# Designing a nanobody against a rubrerythrin-domain protein

The target is a rubrerythrin diiron-binding domain-containing protein. The site of interest is a helical surface that mixes charged, polar and hydrophobic side chains.

Target sequence: MTVNESKFIIQKLIKYSMEELEMAEHYQKMMAHMEDSSAFSKFKEFANQELAHHEYDFSMAMSMAQKLKDENEIADVDEFINGIYKQNQTHWKEKIVWKIANAKPKTSR

The binder is a nanobody, a single antibody domain with three variable loops, CDR1, CDR2 and CDR3.

Starting design: EVQLVESGGGLVQAGESLRLSCAASGSLASMVYQGWYRQPPGKQREGVAAIGRLGMAFYAESVKGRFAISKANAKNTVYLQMNSLRPEDTAVYYCKVQGLPSDYWGQGTQVTVSS

The two are predicted to dock like this:
């Protein structure tokens, strides 16, 4: 795989991982509006599925980025990799995970 | 169904370290995140750290740089290394699995940090 092919795939995986994180947040926000416990549980399941997909895609991107750096000690690759690391959305992920964990159905008291 | 067993809590002095363990058993393929929550005296339970199936970890701001979460996949065990402990870290610490379709909680282990 060429350097440019690797960069393209890494960027796609980062894009997918951000979309999955955005969907997880969407489902997490919907949980607060569910009065039905079955609907609440289903949206919680969907949010967790998106987080699992996000984690896989992001971790794959990071693994490929590390391999690209290890195999190509050039400034262009170093600059690309630094840009990828800056896209880590740890704060956003933490908020979503904590909100899912503490969520209750609308009628829960 | 997942069962969780915590261990490693206790009484320590400020500045010391503790390591908590959480062994998981049961339907482990359903786990998405495994982590630690704590409930300080008189306060609501709050998230501390979590780790995903593939090893991605994240932390509450108040513990970043002092606590480290890690995973021993062969033992299905998650550890929380707690360094530079402060009296404010005094709480019951709960292991939690965030899974599909359900979440699971441990029974909790007391950590007390004296000044």
């Amino acid at each position: 795989m060429t350097v440019n092919e690797s960069k393209f795939i890494i960027q796609k995986l980062i894009k997918y991982s951000m979309e999955e994180l955005e969907m997880a947040e969407h489902y997490q926000k919907m949980m607060a509006h569910m009065e039905d416990s079955s609907a609440f549980s289903k949206f919680k399941e969907f949010a967790n599925q998106e987080l699992a997909h996000h984690e896989y895609d992001f971790s794959m991107a990071m693994s490929m980025a590390q391999k690209l750096k290890d195999e190509n000690e050039i400034a262009d690759v170093d600059e690309f990799i630094n840009g990828i690391y800056k896209q880590n959305q740890t704060h956003w992920k933490e908020k979503i995970v904590w909100k899912i964990a503490n969520a209750k159905p609308k009628t829960s008291r | 169904e997942v069962q969780l067993v915590e261990s490693g809590g206790g009484l320590v002095q400020a500045g010391e370290s503790l390591r908590l363990s959480c062994a998981a058993s049961g339907s482990l393929a359903s786990m998405v995140y495994q982590g630690w929550y704590r409930q300080p005296p008189g306060k609501q339970r709050e998230g501390v750290a979590a780790i995903g199936r593939l090893g991605m970890a994240f932390y509450a701001e108040s513990v970043k740089g002092r606590f480290a979460i890690s995973k021993a996949n062969a033992k299905n065990t998650v550890y929380l290394q707690m360094n530079s402990l402060r009296p404010e870290d005094t709480a019951v610490y709960y292991c939690k699995v965030q899974g599909l379709p359900s979440d699971y909680w441990g029974q909790g282990t007391q950590v007390t940090v004296s000044s």

Residues are numbered sequentially along each chain, not by an antibody scheme. However believable they look, all structures and binding outcomes here are computed, not measured. Each round makes one or two replacements in the best design so far and is judged against it. The starting design has no reliably predicted position on the target.

## The three CDR loops

What does Q to I at position 98, in CDR3, do? The result is inferior by the score. A polar amide gives way to a branched hydrocarbon, but neither version settles on the target, so there are no dependable contacts to explain the drop.

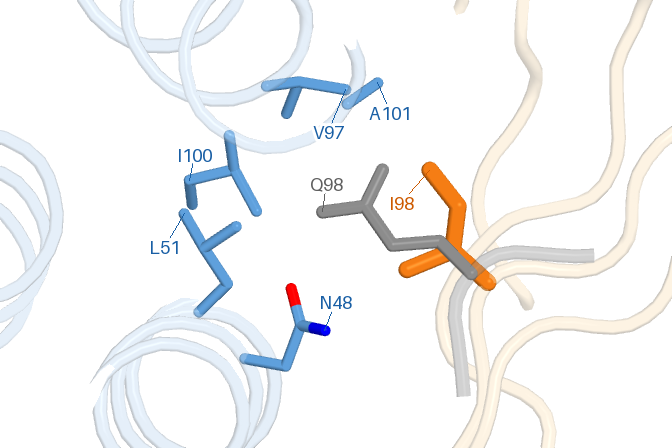
Q to I at position 98 near the target's N48, L51, V97, I100 and A101, with the old side chain gray, the new one orange and target residues blue. Dashes in these pictures mark polar contacts in a single prediction; the text follows the consensus of the predictions, so the two can differ.

How does Y to A at position 33, in CDR1, fare? By the score, it is inferior. Alanine lacks both the aromatic ring and the hydroxyl of tyrosine. Either could matter, but with the binder's placement still uncertain, the cause stays open.

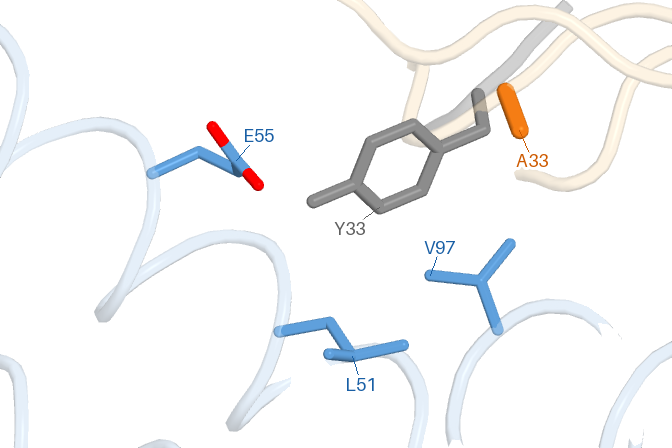
Y to A at position 33, with the target's L51, E55 and V97.

What follows from G to S at position 99, in CDR3? The score is essentially unchanged. Adding a small polar side chain leaves the binding geometry unresolved, and glycine stays.

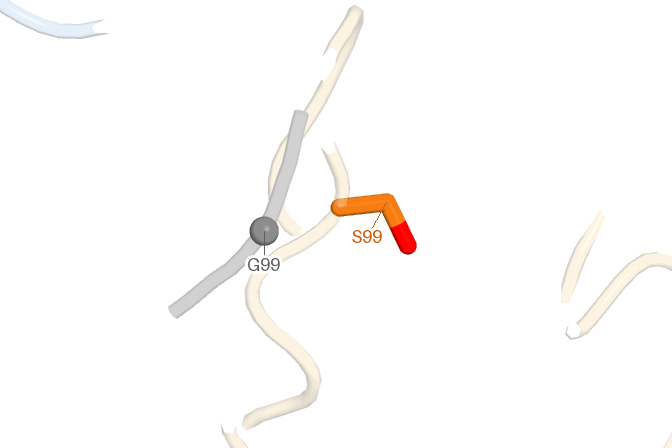
G to S at position 99, with no target residue near enough to draw.

What about Q to K at position 98? This is about level by the score. Lysine, like glutamine, is long with a polar end, which may be why it is tolerated where isoleucine is not. No trustworthy contacts support that guess, and glutamine is kept.

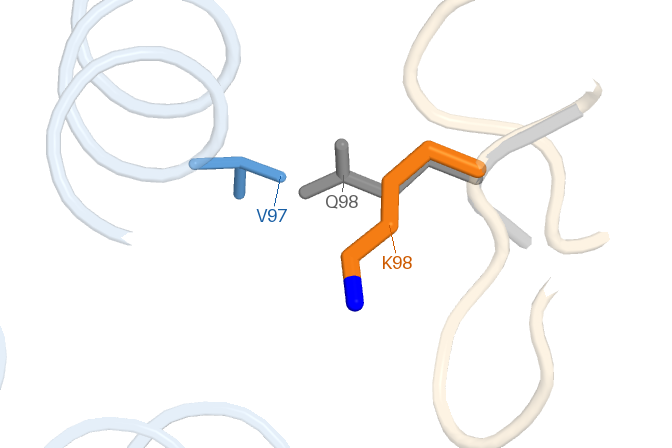
Q to K at position 98 near the target's V97, with the old binder overlaid on the new pose.

And G to K at position 99? The design is inferior by the score. A long, charged side chain may disturb the loop more than serine does, though the model again cannot place the binder with confidence.

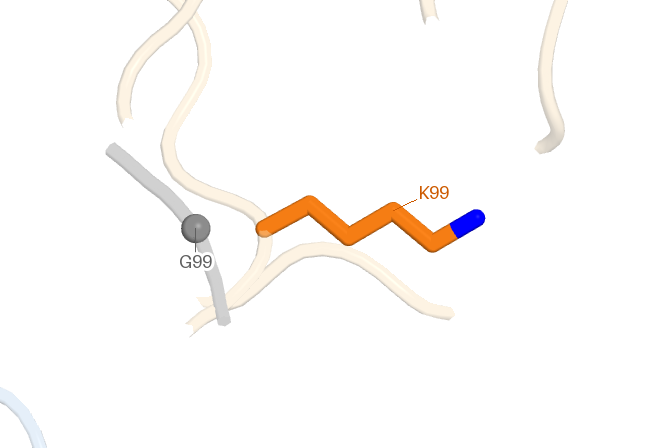
G to K at position 99, with the old binder overlaid on the new pose and no target residue within drawing range.

What happens when G to Q at position 52, in CDR2, joins D to G at position 103, in CDR3? The pair is inferior by the score. One replacement adds bulk and the other removes a negative charge. No definite interface emerges, and their effects cannot be separated. The starting sequence remains the best design so far.

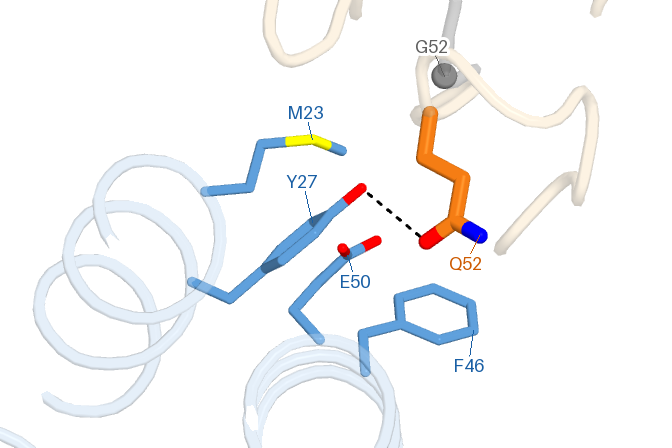
G to Q at position 52 near the target's M23, Y27, F46 and E50, with the old binder overlaid on the new pose.

## CDR2 and CDR3 along the helices

How does R to Y at position 53, in CDR2, compare? It is far superior by the score and is carried forward. With arginine the binder has no settled placement, and with tyrosine it gains one. The binder's Y53 lies against the target's A52 and E55 and forms a hydrogen bond to the backbone of that alanine. A flat, fairly rigid ring probably suits this helical surface better than a flexible, charged chain.

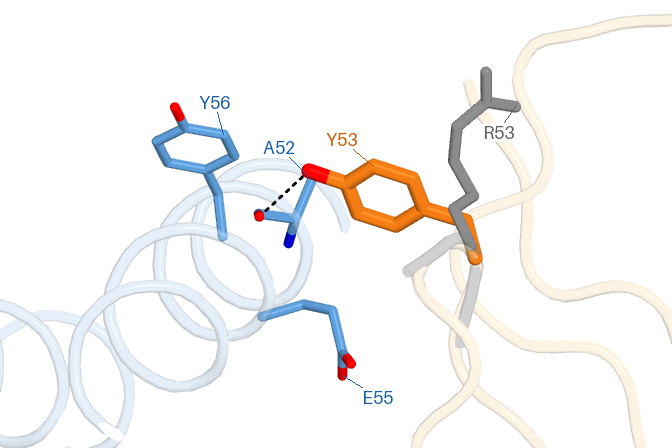
R to Y at position 53, with the target's A52, E55 and Y56.

What comes of Y to G at position 53? Glycine is inferior by the score, so tyrosine stays. The glycine backbone hydrogen-bonds to the target's E55, but the ring's contacts are gone. The binder's F58 leaves the target's V97 and W98 for T90, and the binder's Q98 loses the target's A101, while the binder's V32 reaches the target's N48. These shifts suggest that the ring helps seat the whole binder.

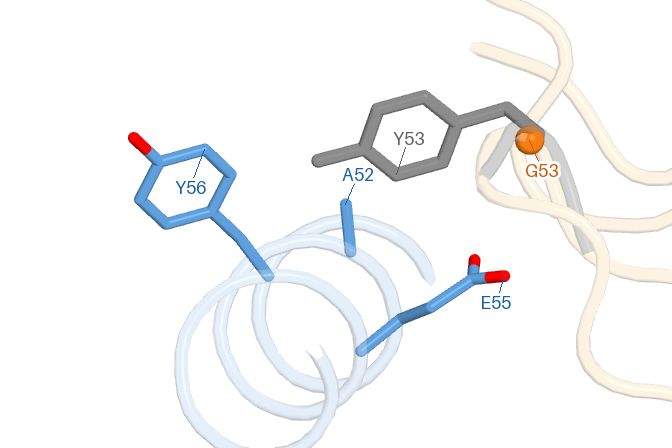
Y to G at position 53, with the target's A52, E55 and Y56.

What is the effect of L to I at position 100, in CDR3? The score rates it superior, and it enters the best design so far. Leucine rests against the target's N48 and Q49. Isoleucine keeps both and adds E45, which the binder's neighboring P101 now touches too. Since the two side chains are the same size, the gain probably comes from shape: branching nearer the backbone may fit the loop more closely to these polar residues.

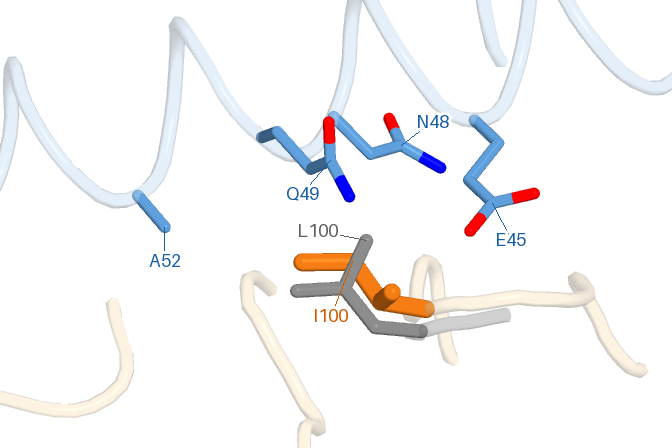
L to I at position 100, with the target's E45, N48, Q49 and A52.

How do L to S at position 54 and F to M at position 58, both in CDR2, fare together? They are superior by the score, and both are kept. The binder's L54 touches the target's Y56 and S59. Serine retains S59 and hydrogen-bonds to the target's E55 through both backbone and side chain. At binder position 58, methionine keeps phenylalanine's contacts with the target's K93, E94 and V97 but gives up W98.

The binder's Y53 also shifts, leaving the target's A52 to lie against Y56 and S59, with its backbone bonded to E55. The binder's K96 loses a hydrogen bond to the backbone of the target's A101. The cluster of donors around the E55 carboxylate is a plausible source of the gain, but neither replacement is tested alone.

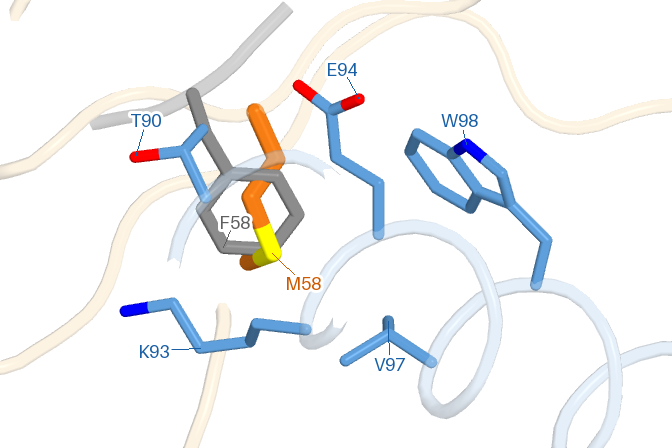
F to M at position 58, with the target's T90, K93, E94, V97 and W98.

## Around the target's K44, E55 and K93

What do M to L at position 31, in CDR1, and M to S at position 56, in CDR2, produce? The combination is inferior by the score. Neither residue at binder position 31 makes lasting contact with the target. At position 56, methionine lies against the target's F58, whereas serine hydrogen-bonds to the target's K93 instead. The lost hydrophobic contact is a likely cost, though this round cannot assign the effect to one replacement.

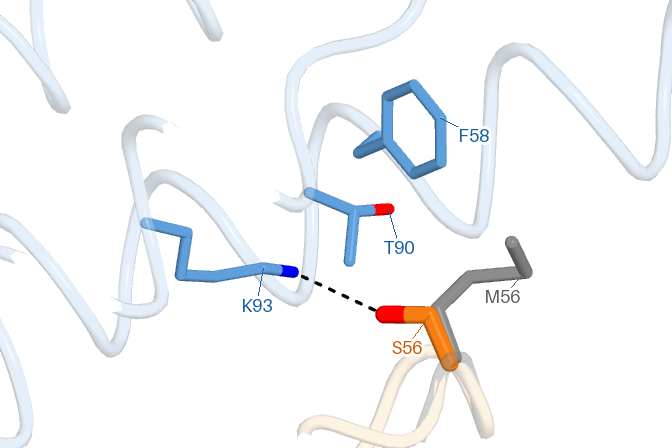
M to S at position 56, with the target's F58, T90 and K93.

How about D to E at position 103, in CDR3? By the score, glutamate is inferior. Both acids form a salt bridge with the target's K44, yet the binder's Y33 loses its contacts with the target's L51 and E55, including the hydrogen bond to E55. The extra methylene may shift the binder as it maintains the bridge, so preserving a charge need not preserve the fit.

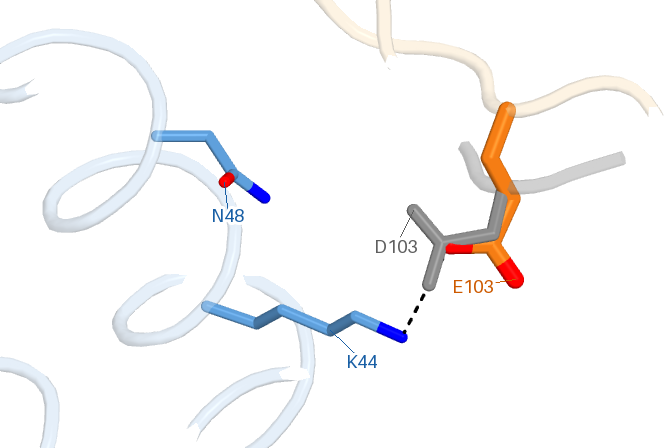
D to E at position 103, with the target's K44 and N48.

Where do G to S at position 52 and S to D at position 54 lead? They give a design that is inferior by the score. The binder's S52 sits against the target's E55, which glycine only grazes. Its D54 hydrogen-bonds to the target's S59 but lacks serine's two bonds to E55. The binder's Y53 also loses its bond to E55 and its contacts with the target's Y56 and S59.

Elsewhere, the binder's R45 gains hydrogen bonds to the target's N102, while the binder's K96 comes near the target's like-charged K44. Repulsion between the new aspartate and E55 could drive this rearrangement, although the added bulk at position 52 may contribute.

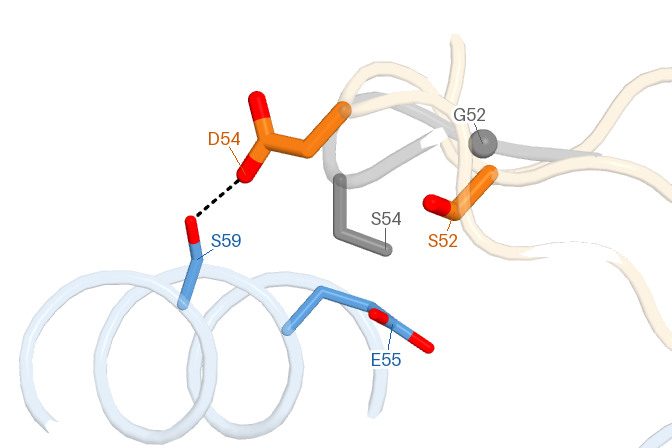
S to D at position 54 and G to S at position 52 near the target's E55 and S59, with the old binder overlaid on the new pose.

What results from Y to F at position 33 with M to D at position 58? The pair is far inferior by the score, and the binder's placement becomes uncertain again. Beforehand, its Y33 touches the target's L51, E55 and V97 and hydrogen-bonds to E55, while its M58 touches the target's K93, E94 and V97. Phenylalanine lacks the hydroxyl for that bond, and aspartate would bring a negative charge close to E94 and the hydrophobic V97. Either or both could be responsible.

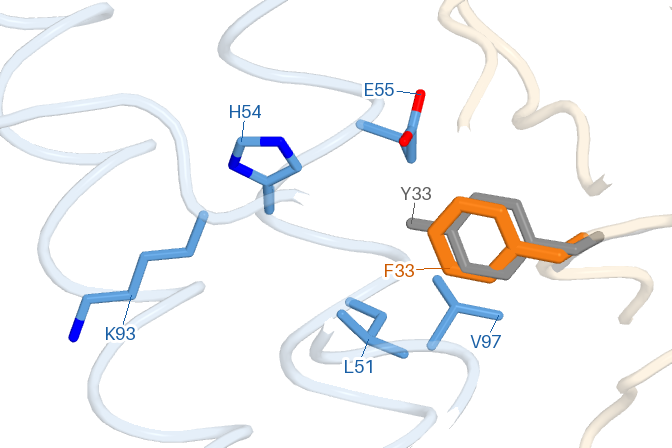
Y to F at position 33, with the target's L51, H54, E55, K93 and V97.

## Loop positions near the target's N48 and F58, and further out

What does A to S at position 29, in CDR1, bring? The two designs are roughly equal by the score, and alanine stays. Neither residue touches the target consistently, so the added hydroxyl probably has little to act on.

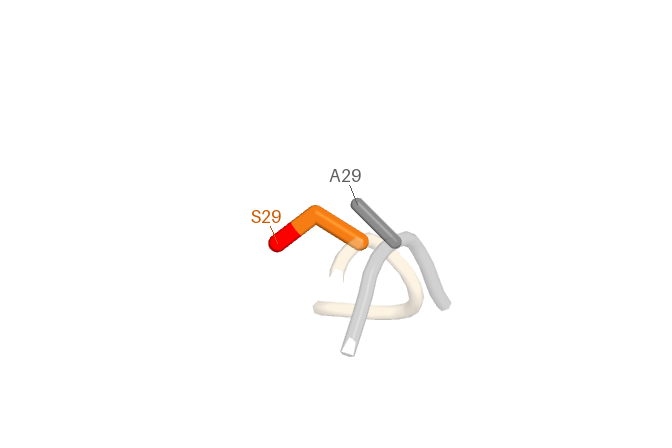
A to S at position 29, with no target residue close enough to show.

How does G to E at position 99 turn out? It is far inferior by the score. The binder's G99 hydrogen-bonds through its backbone to the target's N48, whereas glutamate keeps no regular contact. The binder's I100 also loses the target's E45. The larger residue may distort the loop, and its charge may be unwelcome near the acidic E45.

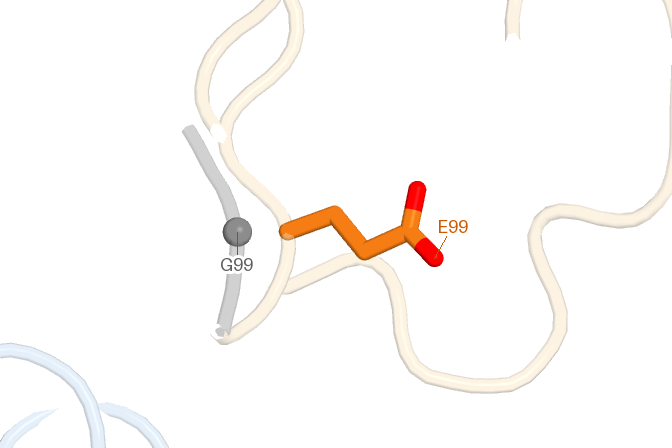
G to E at position 99, with no target residue near enough to draw.

What does M to S at position 56 do by itself? The score finds it inferior. Once more, contact with the target's F58 is traded for a hydrogen bond to the target's K93, so this replacement carries a cost even without the change at position 31. A bond to a flexible surface lysine is probably worth less than covering an aromatic ring.

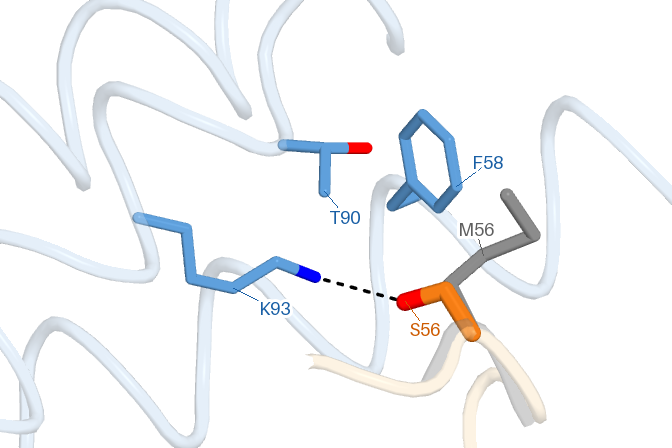
M to S at position 56, with the target's F58, T90 and K93.

What about G to Q at position 99? Glutamine is inferior by the score. The backbone bond to the target's N48 survives, but the binder's Q98 no longer nestles against that residue. Positive, negative and neutral long side chains all lose ground at position 99, which suggests a limit on space or loop shape. Serine's even result comes only from a design with no settled placement.

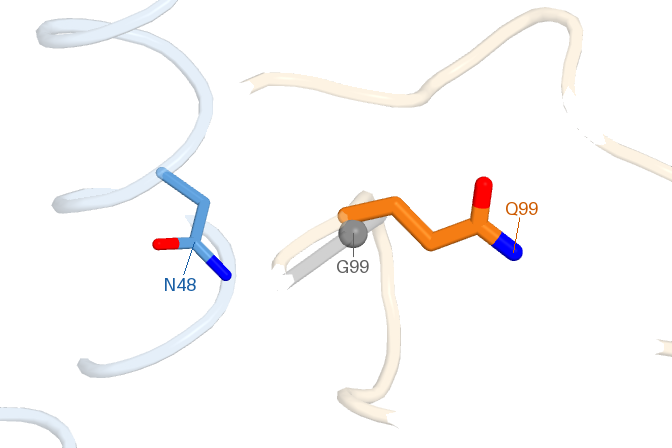
G to Q at position 99, with the target's N48.

## The whole interface

The best design overall carries four replacements: R to Y at position 53, L to S at position 54, F to M at position 58 and L to I at position 100. It is far superior to the start by the score, and its interface is predicted with confidence.

Final design: EVQLVESGGGLVQAGESLRLSCAASGSLASMVYQGWYRQPPGKQREGVAAIGYSGMAMYAESVKGRFAISKANAKNTVYLQMNSLRPEDTAVYYCKVQGIPSDYWGQGTQVTVSS

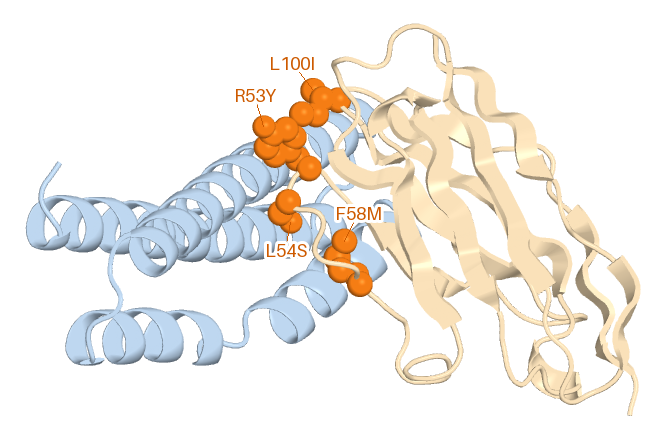
The final complex, with the target pale blue, the binder pale orange and side chains that differ from the start as orange spheres.

The predictions favor a binder that surrounds the target's E55 with hydrogen-bond donors, here the binder's Y33, S54 and the backbone of Y53. The two tyrosines also supply flat surfaces, with Y33 covering the target's L51 and V97, and Y53 meeting its Y56 and S59.

Hydrophobic side chains are favored nearby: methionine at binder position 56 for the target's F58, and methionine at 58 along the target's K93, E94 and V97. Several binder residues add modelled contacts but are never varied. V32 meets the target's L51 and A52, Y37 and A50 meet its W98, and K64 and the backbone of Y59 engage its E94.

In CDR3, the predictions favor glutamine at 98 and glycine at 99 to hold the target's N48, isoleucine at 100 against its E45, N48 and Q49, and the short acid aspartate at 103 opposite its K44.

They argue against long side chains at binder position 99, a longer acid at 103, isoleucine at 98, and stripping the large side chains from 33, 53 or 56. Acids at 54 and 58, near the target's own glutamates, also look unfavorable, though that evidence comes only from paired replacements.